The target was a gp53-like domain-containing protein from Enterobacteriaceae, and the sequence shown may be one domain of it. The binder was a 63-residue minibinder.

Target sequence: MSAFASGSGYQKLPGGYILQWGSANAGNSASTGISNTFPIPFPSGIIIITTGQIDPSYTSAQQPAAVGISSPTLTGFIAKSAAANTDAFNYLAIGY

Starting binder sequence: MSKEEIIEMLEKRIEFFEKNYGDVLGKIVLGSPDIPLEEFSGEEASDKAIKVLKYFLEYVKNN

Backbone model:
């Protein structure tokens, strides 16, 4: 399991919290979004899901499109990009 | 994952929200046992993300 590569993963924390991360896909702006699944289901609840485009081609002139999340559940979430094309992004989630 | 790797991952995500404070590029969903999940963006998202992530950063460092 690689925490810092392009892969997905999870890590159980003390106290029953779970940290999950990964690459995910956002549907284009005209779509209803793309469903993404956490590496494992959260047993009880979600505290936070964060998105953030980390794109090595990002510049002040070529910023990535914003990604929105909808329909979060214990197993995953739906993501949609403001871009005309589908877009890849990274997420970090914490729950229990 | 090692403790140090978890700390680095949390620190990098905190840095993202601090560097891009209030930016539409960083969004979050927050929840609790009794409240439906809600999406935030902008300065509110940055404030909430930094607060929650720093809490867990300290939690990991101390456990």
């Amino acid at each position: 399991m690689s925490a810092f590569a392009s892969g997905s993963g999870y890590q159980k924390l003390p106290g029953g919290y779970i940290l999950q991360w990964g690459s995910a896909n956002a549907g284009n702006s005209a779509s209803t979004g793309i469903s993404n699944t956490f590496p494992i289901p959260f047993p009880s609840g979600i505290i936070i899901i964060t998105t953030g485009q980390i794109d090595p081609s990002y510049t002040s002139a070529q910023q990535p499109a914003a990604v929105g999340i909808s329909s979060p559940t214990l197993t995953g979430f739906i993501a949609k990009s403001a871009a005309a094309n589908t877009d890849a992004f990274n997420y970090l989630a914490i729950g229990y | 994952m090692s403790k140090e790797e978890i700390i680095e991952m949390l620190e990098k995500r905190i840095e993202f929200f601090e560097k891009n404070y209030g930016d539409v590029l960083g969004k979050i969903v927050l929840g609790s046992p009794d409240i439906p999940l809600e999406e935030f963006s902008g300065e509110e998202a940055s404030d909430k993300a930094i607060k929650v992530l720093k809490y867990f950063l300290e939690y990991v460092k101390n456990n």

The structures were modelled, and each verdict on binding came from a score computed on a predicted interface, not from an experiment.

In its predicted pose, the starting binder lay across a target surface built mostly of strands and rich in hydrophobic and aromatic side chains. Binder helix 1 supplied I6 against target Q11 and L13, M9 against A3, L19, W21 and L92, and R13, F16 and F17 around T50, G52 and L92. The binder's first strand ran beside the target's I47 to I49, with V29 and G31 forming backbone hydrogen bonds to I49 and I47. From helix 2, V52 met I48, F56 filled a space among Y17, I47 and I94, and Y59 reached P14, G15 and Y17. This design was the first template. Each variant was compared with the template of the moment, which was replaced only when a variant was predicted to be better.

## Variant 1: E5M, L25F, K27R, V52G

E5, on helix 1, had no steady target contact. In the loop before the strand, L25 packed on target P64, while K27 bonded through its backbone to T51. V52, on helix 2, packed on I48. The four changes together brought a large predicted loss, and the template was kept. The model no longer placed the binder with confidence, so no new contacts could be read. One possible contributor was V52G, which removed a hydrophobic side chain facing I48, but the set did not separate the four effects.

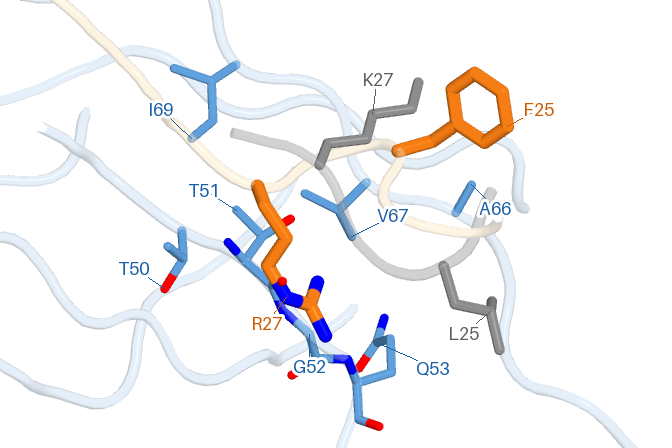
L25F and K27R near target residues T51, P64's neighbor A66 and V67, with the variant laid onto the template's pose; the old side chains are gray, the new ones orange and the target's residues blue. Throughout, dashed lines are the polar contacts of just the one model drawn; a bond that most other predictions lack is treated as absent in the text.

## Variant 2: R13W, F16Y, F17H, P33K

Three of these changes lay on helix 1. R13 hydrogen-bonded to T50 and packed on L92, F16 packed on G52, and F17 packed on T50. The fourth, P33, sat in a loop against Y96. This variant was predicted to be beneficial, a plain gain, and became the template. W13 now spread over F4, T50, T51, G52, N90, Y91 and L92. Y16 packed on F4 and G52 and hydrogen-bonded to the backbone of Q53, H17 hydrogen-bonded to T50, and K33 made only slight contact with S44 and Y96. The large aromatic surface of W13 probably suited this mixed patch, though the gain belonged to the set.

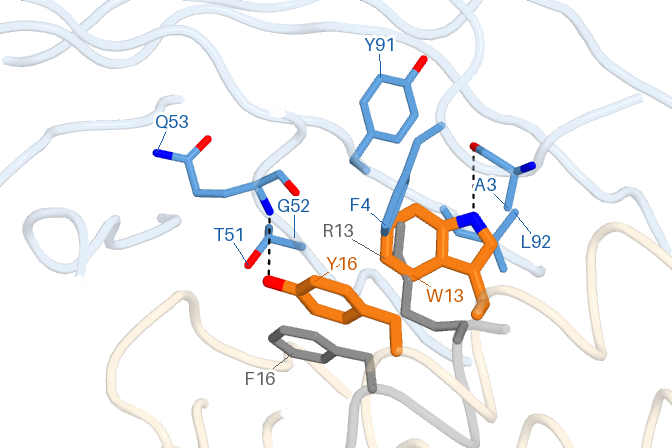
R13W and F16Y beside target residues F4, G52, Q53, Y91 and L92.

## Variant 3: E5G, L37W

E5 still touched nothing steadily on the target. L37, in a loop after the strand, packed on P72. Exchanging both residues was predicted to be neutral, so the template stayed. G5 made no steady contact either, and W37 packed on P72 just as leucine had. The likely reason is that either hydrophobic side chain could cover this proline.

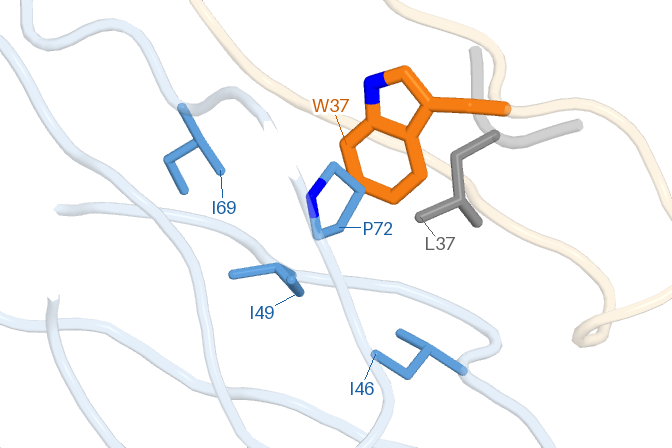
L37W beside target residues I46, I49, I69 and P72.

## Variant 4: K12R, W13R, D23K, Y59L

K12 brushed S2 and A3 from helix 1, next to the broad contact of W13. D23, in a loop, lightly touched Q63. On helix 2, Y59 packed on P14 and Y17 and hydrogen-bonded to the backbone of P14 and G15. The combined predicted effect was neutral, and the template was unchanged. R13 kept a hydrogen bond to T50 and packing on T51, G52 and L92, but lost F4, N90 and Y91. L59 kept its packing without the hydrogen bonds, R12 grazed F4, and K23 had no steady contact. Arginine's long, polar side chain may have partly replaced tryptophan here, although other changes could have masked a cost.

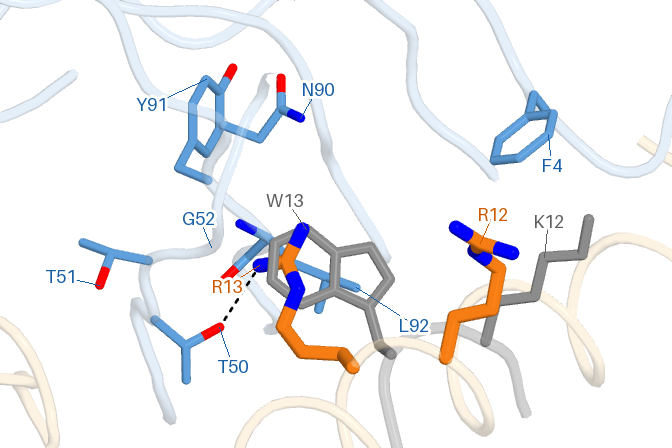
W13R and K12R near target residues F4, T50, T51, G52, N90, Y91 and L92.

## Variant 5: L10P, F56W

L10, on helix 1, made light contact with L19 and L92. F56, on helix 2, packed among Y17, I47 and I94. Together the changes were predicted to be strongly deleterious, and the template remained. The binder had no reliable predicted placement, which left no new contacts to describe. Proline fits poorly inside a helix, so L10P may have contributed, but the larger tryptophan at position 56 could not be ruled out.

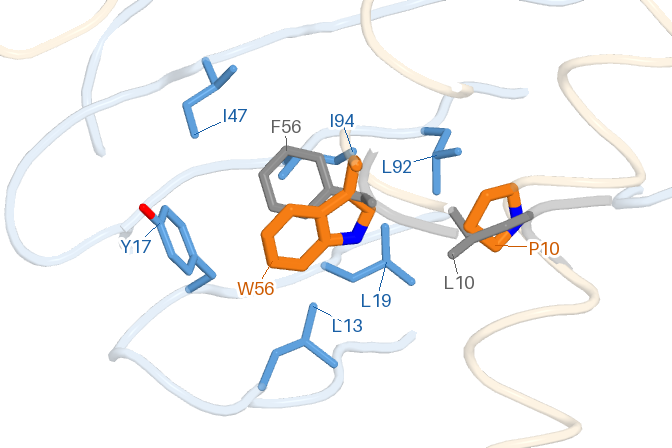
F56W and L10P near target residues Y17, L19, I47, L92 and I94.

## Variant 6: M9L, K27R

In the template, M9 packed on W21 from helix 1, and K27 lightly touched I49, T50, T51, V67 and I69 from its loop. The outcome was predicted to be neutral, with no new template. L9 packed on F4, L19, W21 and L92, while R27 kept slight contact with T51 and V67. Leucine and methionine are both hydrophobic, and arginine keeps lysine's positive charge, which may explain the small effect.

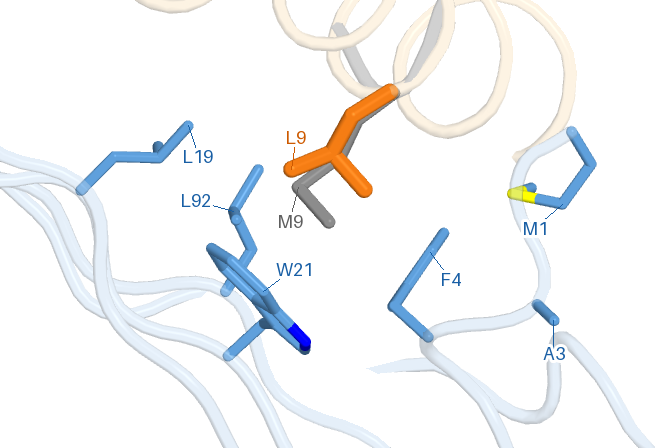
M9L beside target residues A3, F4, L19, W21 and L92.

## Variant 7: M1L, E8R

M1, at the binder's start, packed on Q11 and W21 and bonded through its backbone to Q11. E8, on helix 1, had no steady target contact. No meaningful change in binding was predicted, and the template held. L1 kept the backbone bond and the packing on W21, and R8 remained without a steady contact. One hydrophobic side chain had probably stood in for another at position 1.

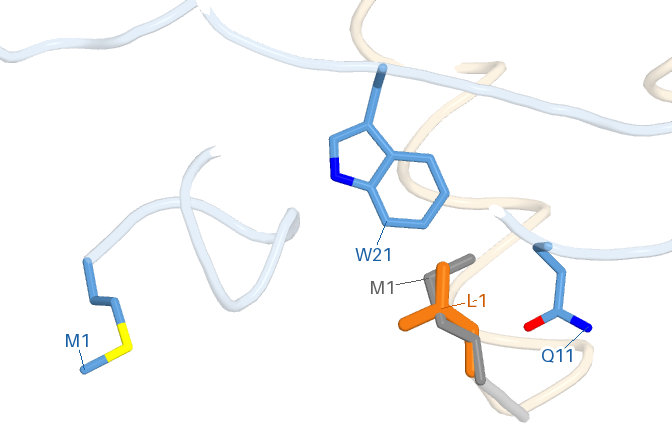
M1L beside target residues Q11 and W21.

## Variant 8: M9F, L10N, K12H, E39R

Helix 1 carried three of these changes: M9 packed on W21, L10 lightly touched L19 and L92, and K12 brushed S2 and A3. E39, on the binder's second strand, lightly touched G68 and I69. A large predicted loss followed, and the template was retained. No dependable pose emerged from the model. L10N put a polar side chain where a hydrophobic one had faced L19 and L92, a plausible but unproven cause within this set.

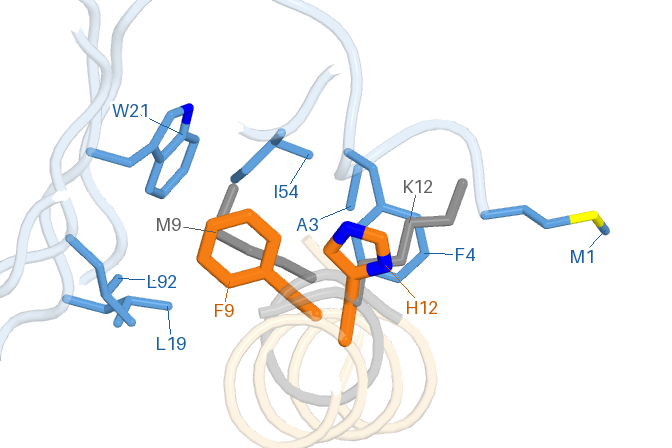
M9F and K12H near target residues A3, F4, L19, W21 and L92.

## Variant 9: L25P

This single change was in the loop before the strand, where L25 packed on G52, Q53 and P64. It was predicted to be neutral, and the template did not change. P25 kept its packing on G52 and Q53, lost P64, and gained a backbone hydrogen bond with V67. The new bond may have offset the lost hydrophobic contact.

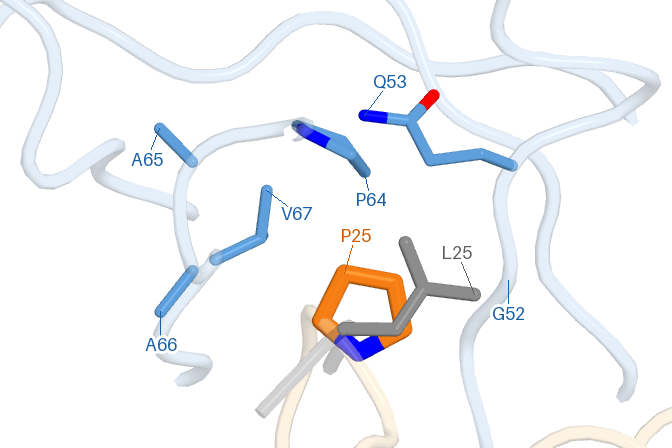
L25P beside target residues G52, Q53, P64 and V67.

## Variant 10: D23K, Y59R

D23 had only light contact with Q63. Y59, near the end of helix 2, packed on P14 and Y17 and hydrogen-bonded to the backbone of P14 and G15. The pair gave a plain predicted gain and was carried forward. R59 hydrogen-bonded to the backbone of P14 and packed on Y17, while K23 made no steady contact. Elsewhere, K33 packed on Y96 and bonded to it through its own backbone, L25 gained a backbone bond with V67, and V60 lost its packing on L13. Arginine could combine polar bonding with packing on an aromatic ring, but the gain was not isolated to Y59R.

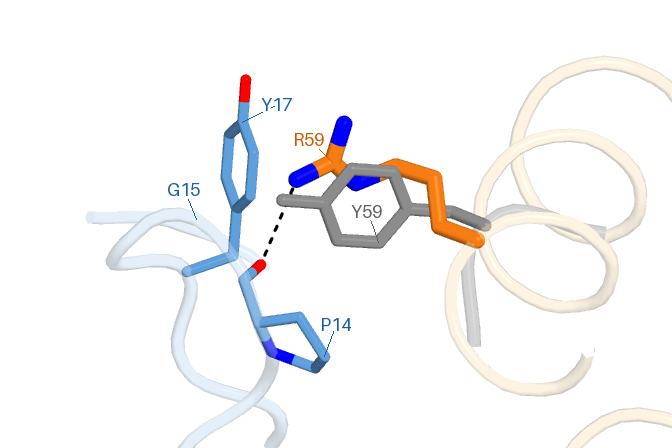
Y59R beside target residues P14, G15 and Y17.

## Variant 11: H17K, V24T, K33A, L53P

H17 hydrogen-bonded to T50 from helix 1. In loops, V24 had no steady contact, and K33 packed on Y96 and bonded to it through its backbone. L53, on helix 2, lightly touched L92 and I94. The set was predicted to be highly deleterious, and the template stayed in place. The modelled binder lost its confident position. A proline within helix 2 was a likely source of trouble, though the other changes were not tested apart from it.

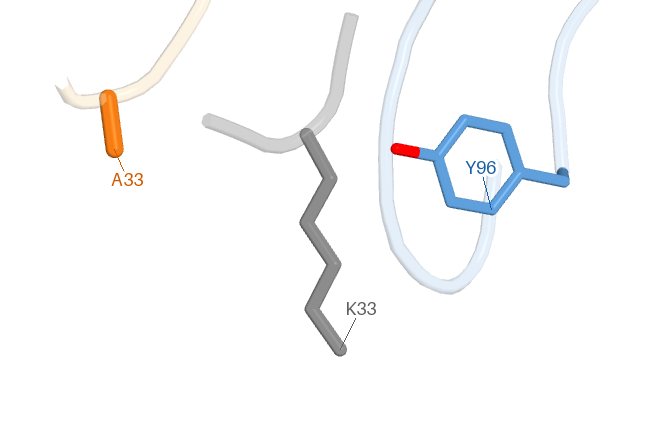
K33A near target residue Y96, with the variant laid onto the template's pose.

## Variant 12: G26N

G26, in the loop before the strand, lightly touched T51 and V67. Replacing it alone was predicted to be neutral, and the template was kept. N26 still grazed T51, while K33 lost its backbone bond to Y96. The added polar side chain found no strong partner, which fits the lack of effect.

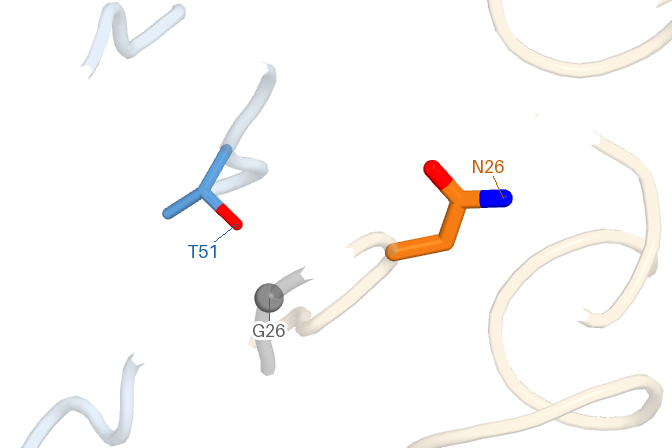
G26N near target residue T51, with the old binder laid onto the new pose.

## Variant 13: M1T, E39Y

M1 packed on Q11 and W21 and had a backbone bond to Q11, while E39 lightly touched I69 and S70. The two changes were, on balance, predicted to be neutral, leaving the template as it was. T1 packed only on W21 and lost the backbone bond. Y39 packed on S70, and I6 shifted its packing from L13 toward L19 and W21. The larger Y39 may have compensated for the smaller T1.

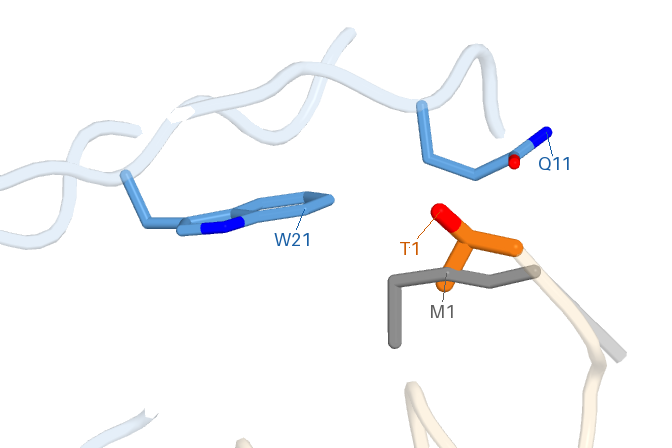
M1T beside target residues Q11 and W21.

## Variant 14: G26P

The same loop glycine, with its light contacts to T51 and V67, was now exchanged for proline. The prediction was again neutral, and the template persisted. P26 kept only a slight touch on T51. With so little contact before or after, the side chain here probably mattered little.

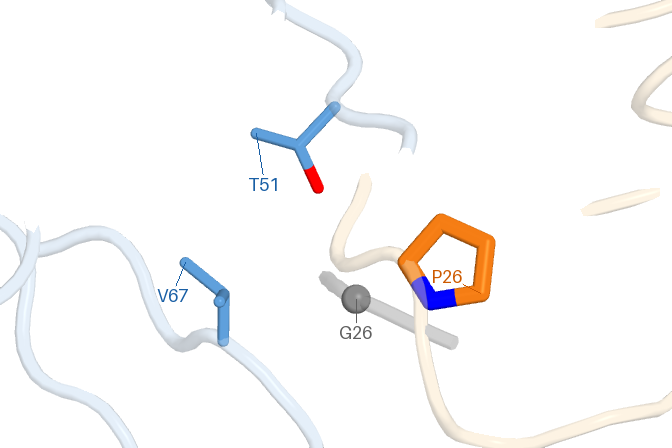
G26P near target residues T51 and V67.

## Variant 15: S32A

S32, in the loop after the first strand, lightly touched I46 and Y96. Its replacement was predicted to be neutral, with the template unaltered. A32 had no steady contact, and L25 lost its backbone bond with V67. Serine's small polar group had probably contributed little to binding.

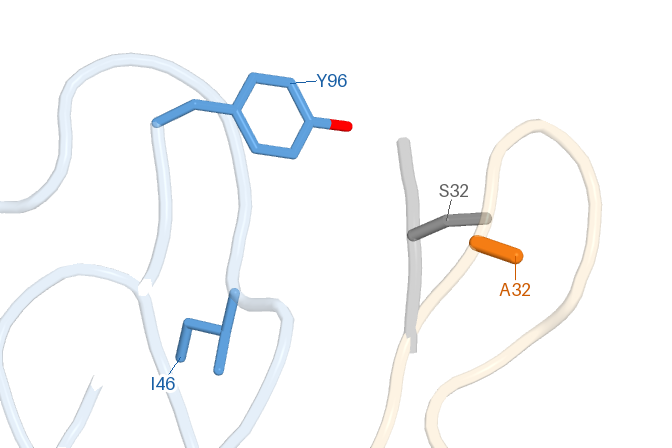
S32A near target residues I46 and Y96.

## Variant 16: S46A

S46 sat on helix 2 without a steady target contact. This lone change was predicted to be beneficial, a plain gain, and A46 joined the template. A46 did not touch the target either. Elsewhere, V24 packed on Q63 and P64, and K27 gained a backbone bond with I69, while L25 and K33 lost backbone bonds to V67 and Y96. These mixed shifts did not clearly explain the gain.

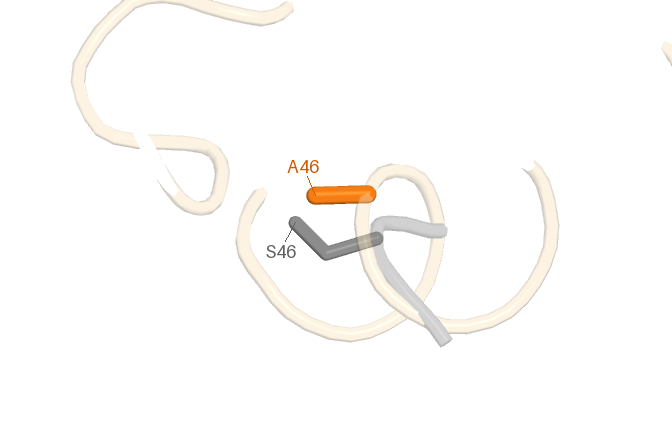
S46A on the binder, with no target residue close enough to be drawn.

## Variant 17: L10R, L30Y, G31N, F56T

L10 lightly touched L19 and L92 from helix 1. On and just after the first strand, L30 packed on I48 and G31 shared a backbone bond with I47. F56 packed among Y17, I47 and I94 from helix 2. The combination carried a large predicted loss, and the template stood. No trustworthy pose remained. L10R and F56T both replaced hydrophobic side chains with polar ones at a largely hydrophobic surface, a probable but unseparated cause.

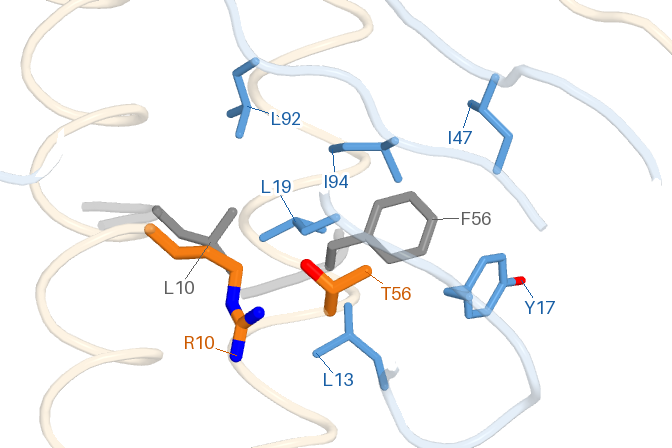
F56T and L10R near target residues Y17, L19, I47, L92 and I94.

The overall best was therefore the template that had gained S46A, with a large predicted gain over the starting design.

Final binder sequence: MSKEEIIEMLEKWIEYHEKNYGKVLGKIVLGSKDIPLEEFSGEEAADKAIKVLKYFLERVKNN

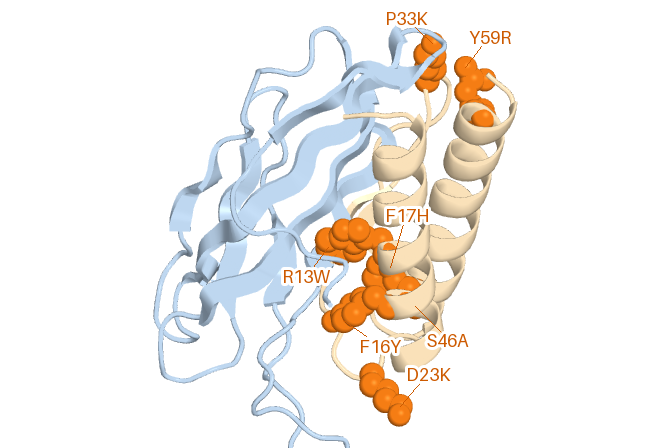
The whole final complex, with the target pale blue, the binder pale orange, and the side chains that differ from the start shown as orange spheres.

## What this target wants from a binder

The predictions favor a hydrophobic core with polar contacts at its edges. On helix 1, position 9 should be hydrophobic: methionine and leucine were both tolerated against W21. Position 13 suits a broad aromatic such as tryptophan across F4, T50 to G52 and N90 to L92, though arginine was neutral within a mixed set. Y16 and H17 add polar contacts with Q53 and T50.

The strand is best left with V29 and G31 paired to I49 and I47, and L30 against I48. On helix 2, phenylalanine at 56 is the safest choice among Y17, I47 and I94. Position 59 favors a side chain that can pack on Y17 and hydrogen-bond near P14; arginine did both, but its gain came alongside D23K. A46 helped on its own, for reasons the contacts do not show.

Positions 1, 25 and 26 appear forgiving, and a hydrophobic residue at 37 covers P72. The predictions advise against proline inside the helices and against replacing L10 or F56. Every set that did either was predicted to lose heavily, although none tested those changes alone.